Student: The target is a bacterial phosphotyrosine protein phosphatase I domain-containing protein: MKNRYYVLFLCTANSARSLMGEALVNAMAVERLRAFSAGSHPAGQVHPVTAQVLERAGLPTTNLRSKSWEEFAHSSARKMDLIITVCDQAAGEACPTWPGHPVRVHWSIPDPARVDGTPEQIQEAFTAALKTLQQRISQLLALPLETLDSVAAKSCIEQLGQKREPSTNPLPCP

The starting design is a 64-residue minibinder: SRMMATIRRDVRELLKYLLGKKSDREIYEHGFKFFKFFLDVNGDNVSAYSDAELRRMLDRLLAQ

In silico complex, binder last:
Amino acid sequence: MKNRYYVLFLCTANSARSLMGEALVNAMAVERLRAFSAGSHPAGQVHPVTAQVLERAGLPTTNLRSKSWEEFAHSSARKMDLIITVCDQAAGEACPTWPGHPVRVHWSIPDPARVDGTPEQIQEAFTAALKTLQQRISQLLALPLETLDSVAAKSCIEQLGQKREPSTNPLPCP
Amino acid sequence: SRMMATIRRDVRELLKYLLGKKSDREIYEHGFKFFKFFLDVNGDNVSAYSDAELRRMLDRLLAQ
Repeated sequence: MKNRYYVLFLCTANSARSLMGEALVNAMAVERLRAFSAGSHPAGQVHPVTAQVLERAGLPTTNLRSKSWEEFAHSSARKMDLIITVCDQAAGEACPTWPGHPVRVHWSIPDPARVDGTPEQIQEAFTAALKTLQQRISQLLALPLETLDSVAAKSCIEQLGQKREPSTNPLPCP
Repeated sequence: SRMMATIRRDVRELLKYLLGKKSDREIYEHGFKFFKFFLDVNGDNVSAYSDAELRRMLDRLLAQ
């Protein structure tokens, strides 16, 4: 029987938002979910402000690295149950064929690394991304992920990434 | 409250994640920072409390 629900966070550089998602899930759901992250064009390094805001929030950073999504696309790679793209660019890119049949959703989050400003303003942008992800992940963990069929899972999980969008006929979410 | 029950659950998960990886003191300090982060995300005025008060709040929360 499957031990954990596997989640892959994707963005282009894998230096900020996707790493935050990985760090949050692994800290918040250690026995239920396991998260990973990757990039379509990885920067190769964790952004230093990413590490700073994670550390300030008490989240471990020691196993985070920027890496290619190709590590998860091999036929022998761990099969993901859920793939979340967190930047618009990665959502539009031609992605590999993922082993298994993961549910694929998109959570648009503004790129904190594109903010120009003082060091304090940059810190605030990274912190805002972390807070947004924490809120969405907290809601994700309240879902019965193990029993949702793939259509319901896609609808419910994708809705967590939507801003104040009123839905006329939403799919039921428990 | 439901918010506090969520915070309790999530802090406890972090402590479990760190078991066997860090000393007990280090694990507690990670949990304390995470607790403060969660309060801040939920709109609480964390700066209105001393660290000693926040640690007592955390200790009571984890004892439940």

Where do they meet?

Tutor: The binder's first helix lies against target A27 to E31 and P60. Its second spans target M28, A57 to L59, and the helix carrying K131 and Q134. All structures and binding outcomes here are computational estimates, and none has been measured. Each trial alters the baseline, the best design so far.

Student: What does F34V do in the binder's second helix?

Tutor: It ranks far lower, with no reliable placement on the target. F34 rests against target M28 and L59, and valine is probably too short to fill that hydrophobic space.

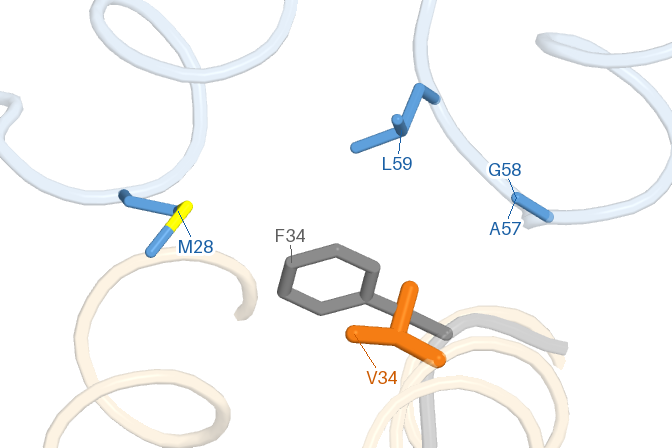
F34V beside target M28, A57 and L59, with the old side chain gray, the new one orange and target residues blue. In every panel, a dashed line is a polar contact in that particular model; the description keeps to bonds found in a majority of the models.

Student: And L14F, in the first helix?

Tutor: Predicted affinity is lower. L14 touches target P60 and shares a backbone hydrogen bond with A27. Phenylalanine adds packing against A27 and L59 but loses that bond, suggesting that its bulk disturbs the backbones' close approach.

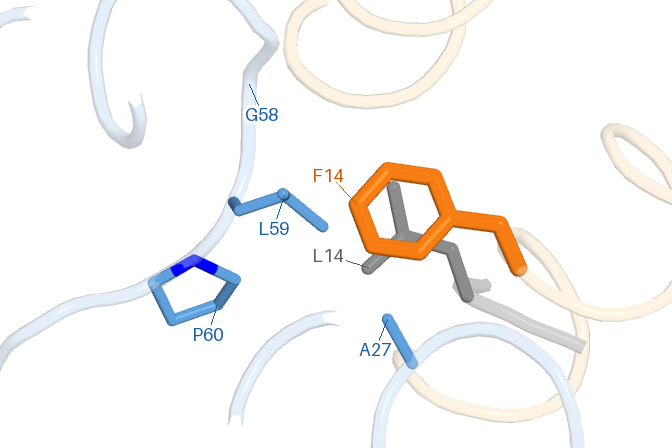
L14F with target A27, L59 and P60.

Student: What about L18W?

Tutor: The modelled interface improves greatly, making this the baseline. Leucine only grazes target P60, whereas tryptophan packs against it and hydrogen-bonds to the G58 backbone. A broad ring with an NH donor plausibly suits this loop. Binder R9 and D10 also gain bonds to target S138, although binder H30 loses its bond to G58.

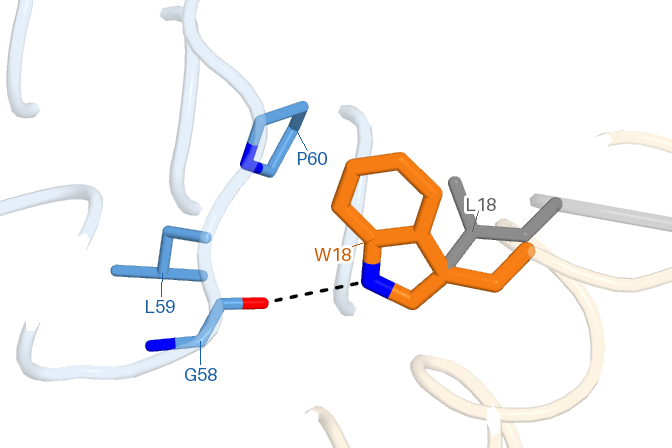
L18W beside target G58, L59 and P60.

Student: How does K16R fare?

Tutor: It ranks about the same, so K16 stays. Both positive side chains form a salt bridge with target E31, and losing lysine's packing against V30 seems to cost little.

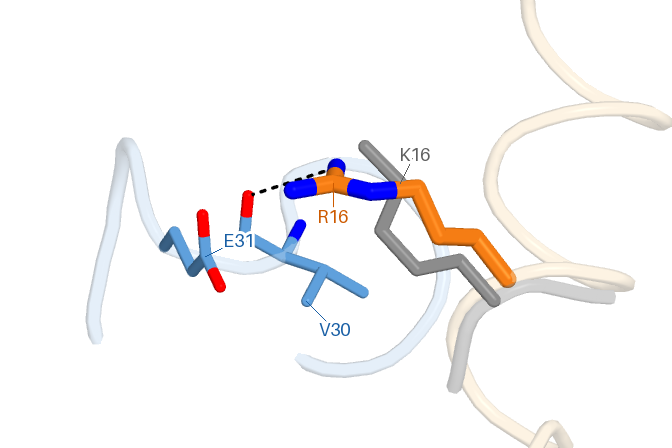
K16R with target V30 and E31.

Student: What happens with E13W?

Tutor: The modelled interaction gets weaker. Tryptophan keeps contact with target M28 and reaches E31, but gives up the hydrogen bond to the V30 backbone. Extra packing apparently cannot replace that polar contact.

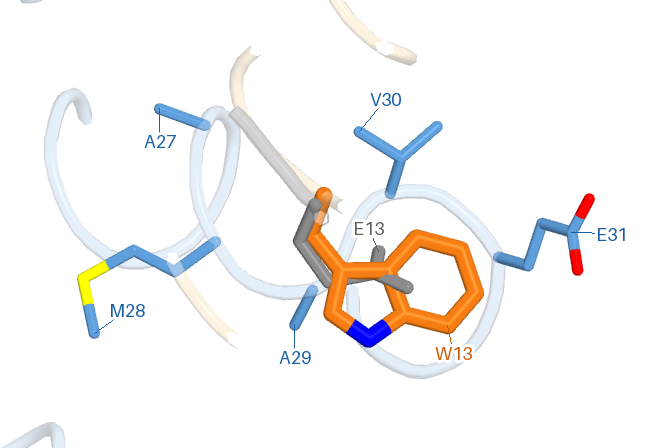
E13W along target A27 to E31.

Student: And F38N, in the second helix?

Tutor: It comes out far ahead in the prediction and joins W18 in the baseline. Phenylalanine leans on target Q134, while asparagine hydrogen-bonds to it, and binder H30 regains its bond to G58. A small amide seems a better partner for this glutamine.

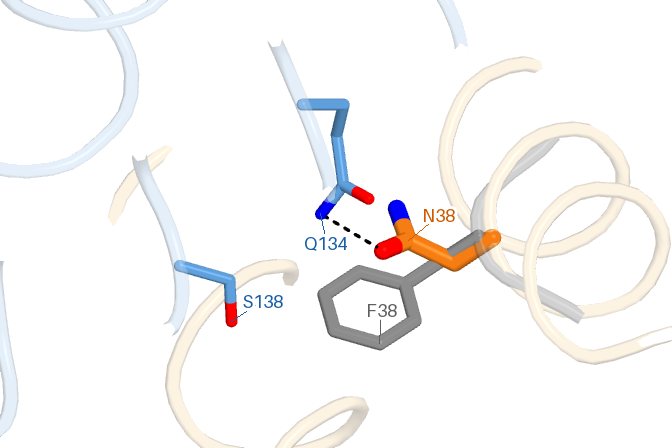
F38N near target Q134 and S138.

Student: What does E13S do?

Tutor: Predicted affinity is essentially unchanged, so E13 stays. Serine's small hydroxyl suits a close approach, and the residue bonds to the target backbone from A27 to V30. Losses elsewhere may offset this, including the bonds from binder D10 to target S138 and binder W18 to target G58.

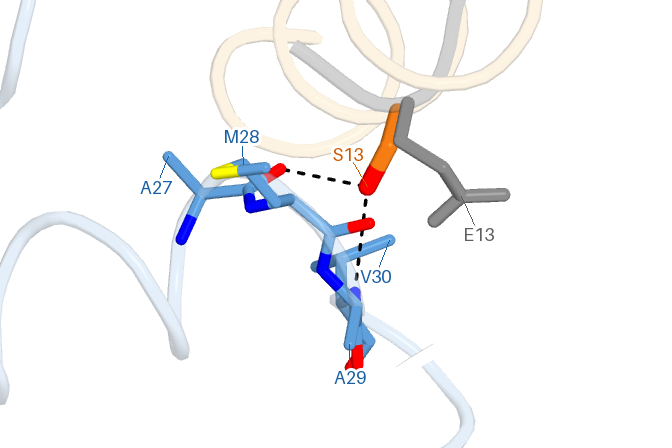
E13S along target A27 to V30.

Student: How about L14D?

Tutor: It ranks lower. The backbone bond to target A27 survives, but binder H30 loses its bond to G58. Placing a charge in these largely nonpolar surroundings is probably costly.

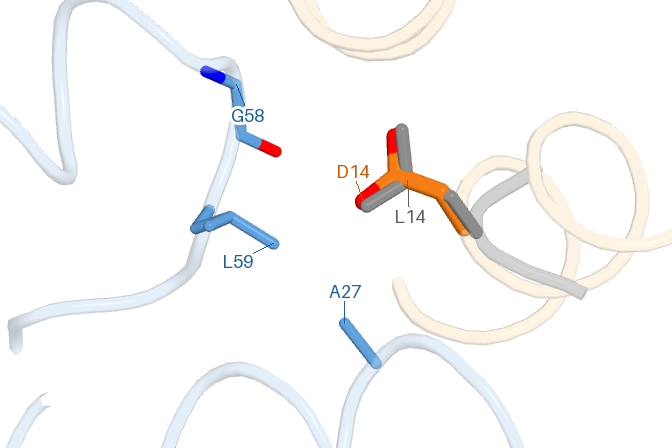
L14D with target A27, G58 and L59.

Student: Suppose R9P, E13S and W18L come together?

Tutor: The modelled interface deteriorates sharply. Proline loses arginine's hydrogen bonds to target S138, and leucine touches P60 without bonding to G58, while serine bonds to the M28 to V30 backbone. Proline may also distort the first helix, but the blame cannot be assigned to one substitution.

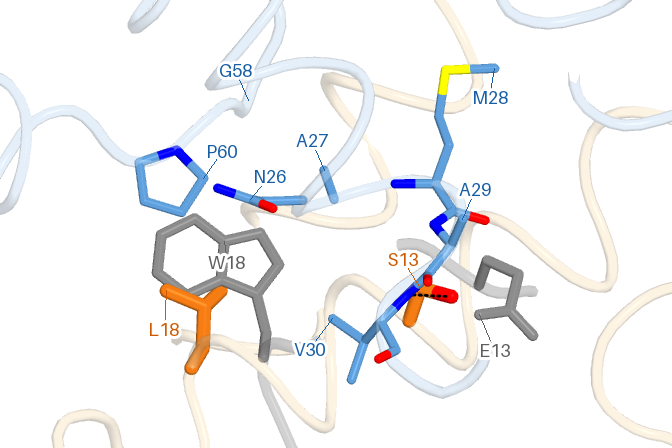
E13S and W18L with target N26 to V30, G58 and P60.

Student: What about V41Q?

Tutor: It falls behind in the prediction. Valine nestles among target K131, Q134 and Q135. Glutamine gains a bond to the K131 backbone but packs against K131 alone, so a compact nonpolar group appears to fit better.

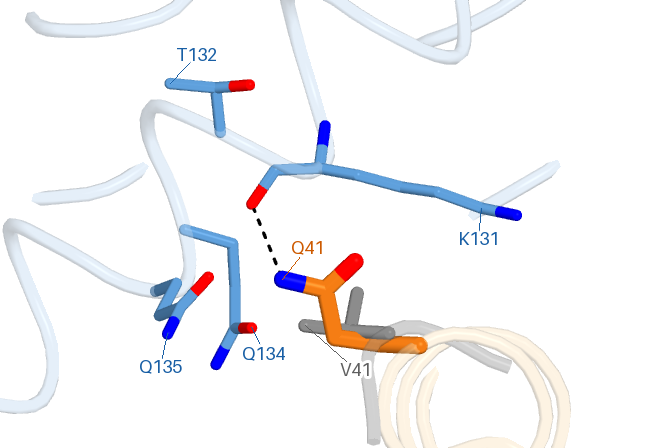
V41Q beside target K131, Q134 and Q135.

Student: And D10Y, E13S and W18L together?

Tutor: Predicted affinity is higher, and all three enter the baseline. Like aspartate, tyrosine touches target M28 and hydrogen-bonds to S138, but its ring also packs against S138 and L141. Serine bonds to the A27 to V30 backbone. Leucine keeps P60 without the G58 bond, and binder R9 loses its bonds to S138. Since E13S alone is neutral and W18L undoes an earlier gain, tyrosine is the likeliest contributor, though no trial isolates it.

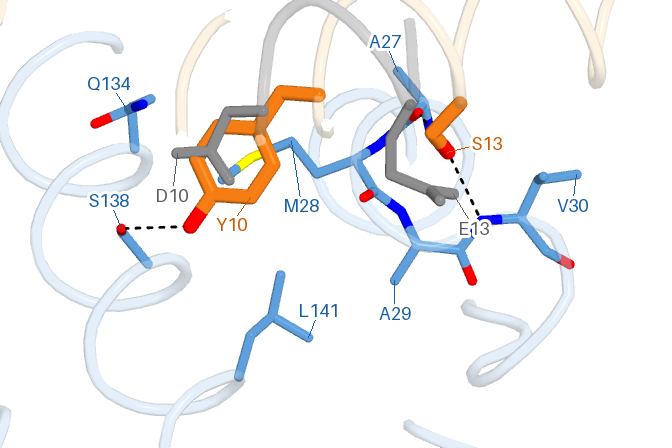
D10Y and E13S with target A27 to V30, S138 and L141.

Student: What does Y17R do?

Tutor: The modelled interaction gets much weaker. Y17 lies against target N26, V30 and P60, whereas arginine finds no lasting partner. Binder Y10 also moves from M28 and S138 toward A27 and G58, suggesting that the ring at 17 helps position the whole helix.

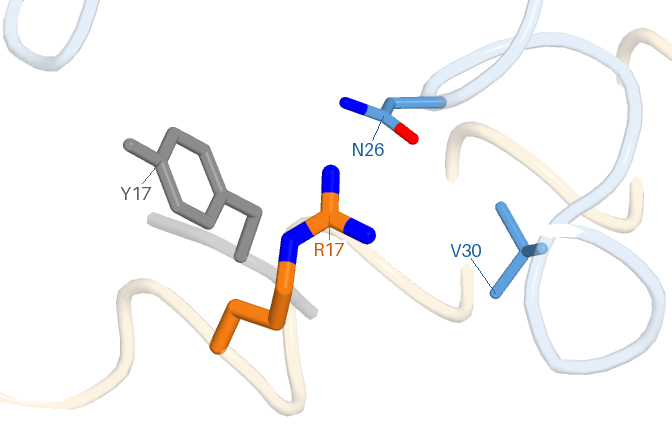
Y17R near target N26 and V30, with the old binder laid onto the new pose.

Student: And T6L?

Tutor: The ranking hardly moves, and T6 stays. Either side chain only brushes target S138, so the added hydrophobic surface probably has little to cover.

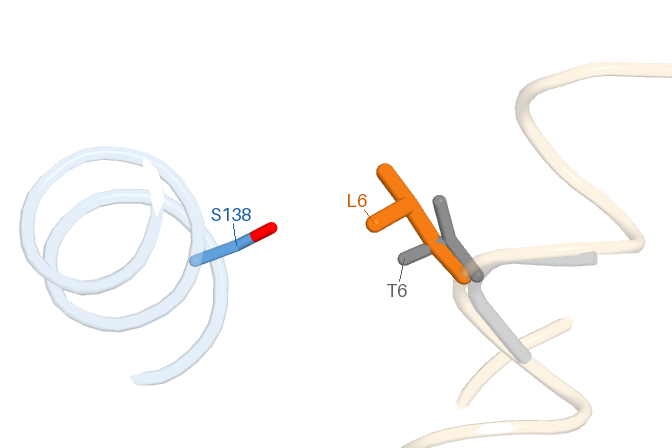
T6L near target S138.

Student: What about combining Y10R, F37A and N38R?

Tutor: That ranks far lower, and the prediction settles on no dependable arrangement. It removes the tyrosine at target M28 and L141, the asparagine bonded to Q134, and the phenylalanine spanning A57, L130, K131 and Q134. Lost aromatic packing and crowding by arginine could both contribute, but their effects cannot be separated.

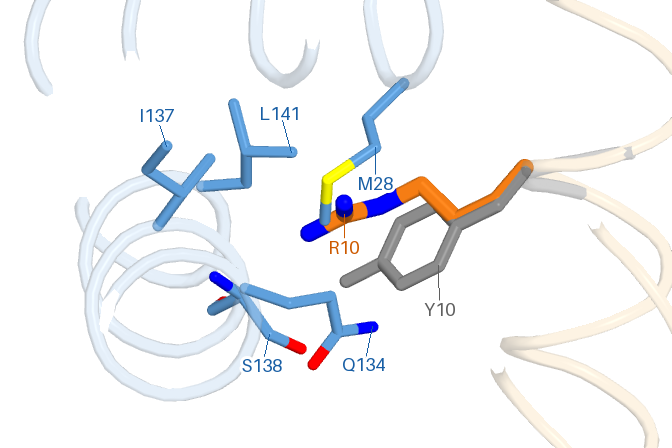
Y10R near target M28, S138 and L141, with the variant laid onto the earlier design's pose.

Student: How does F34I fare?

Tutor: It comes out far behind in the prediction, with its position on the target uncertain. In this baseline, F34 contacts target A27, M28 and L59. Isoleucine, like valine, is hydrophobic but branches near the backbone, so the site seems to need the ring's reach and flat shape.

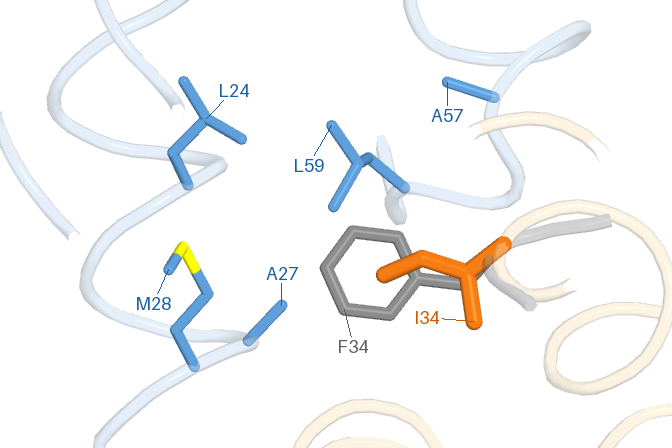
F34I among target L24, A27, M28, A57 and L59.

Student: And F37I, D40P and V41I together?

Tutor: Predicted affinity is much lower, and no trustworthy pose emerges. The substitutions remove the F37 ring, eliminate D40's salt bridge to target K131, and enlarge the valine beside Q134 and Q135. Proline may also bend the second helix. Any of these could be responsible.

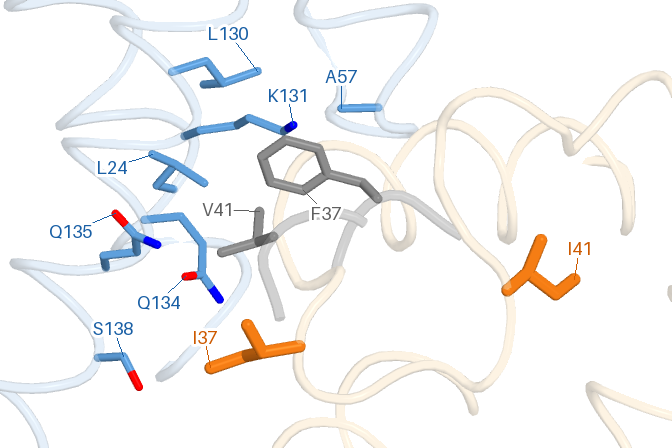
F37I and V41I near target A57, L130, K131, Q134 and Q135, with the variant laid onto the earlier design's pose.

Student: What does D44V do?

Tutor: It is about level in the prediction, so D44 stays. This binder loop position makes no persistent target contact with either side chain.

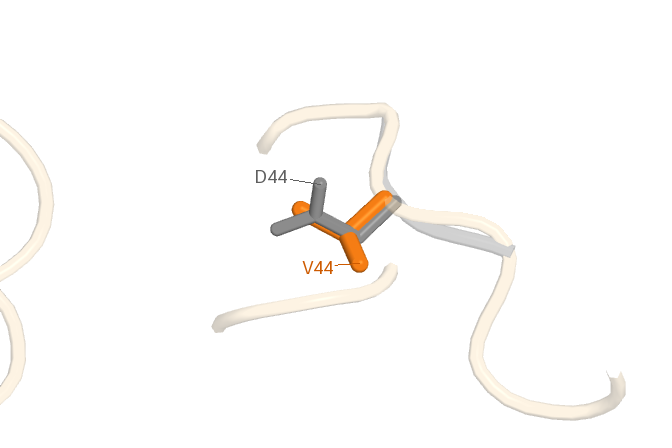
D44V, with no target residue close enough to be drawn.

Student: And K33Q?

Tutor: The modelled interaction is about as strong, and K33 stays. Both residues rest against target G58, a contact that apparently needs no positive charge.

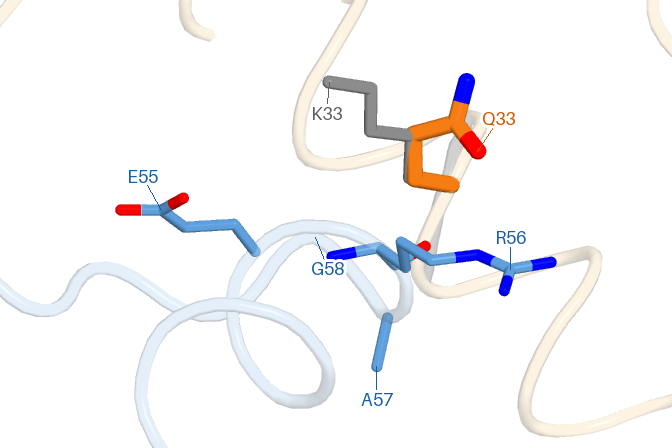
K33Q beside target E55 to G58.

Student: Which design ranks highest overall?

Tutor: The one carrying D10Y, E13S and F38N, with position 18 back to leucine. It ranks far above the start and has a confidently predicted interface: SRMMATIRRYVRSLLKYLLGKKSDREIYEHGFKFFKFNLDVNGDNVSAYSDAELRRMLDRLLAQ

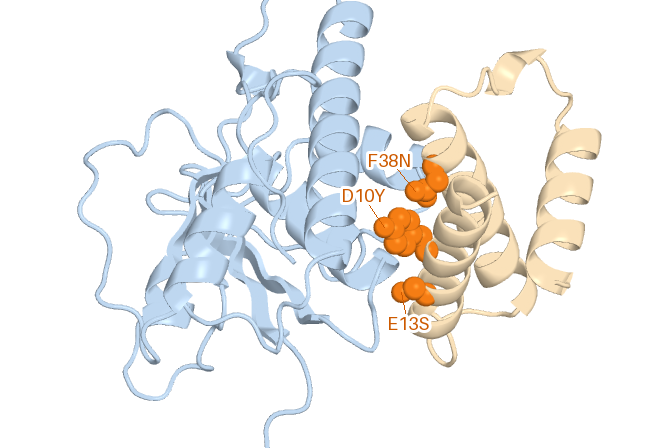
The final complex, with the target pale blue, the binder pale orange and side chains that differ from the start as orange spheres.

Student: So what does this target want from a binder?

Tutor: The predictions favor aromatic rings on its nonpolar patches, most clearly binder F34 against target M28 and L59, and binder Y17 against target V30 and P60. Binder Y10 and F37 appear to serve similarly, though that evidence comes from combined substitutions. Tryptophan at 18 is favored as a single change, yet the top design does without it.

Around those rings, the predictions favor a small amide at binder 38 for target Q134, a residue at 13 that hydrogen-bonds to the target backbone, leucine at 14 and valine at 41. Binder K16 and D40 supply opposite charges for target E31 and K131.

They disfavor valine or isoleucine at 34, arginine at 17, bulky rings at 13 or 14, aspartate at 14 and glutamine at 41. Proline within either helix is also suspect, although it appears only alongside other substitutions.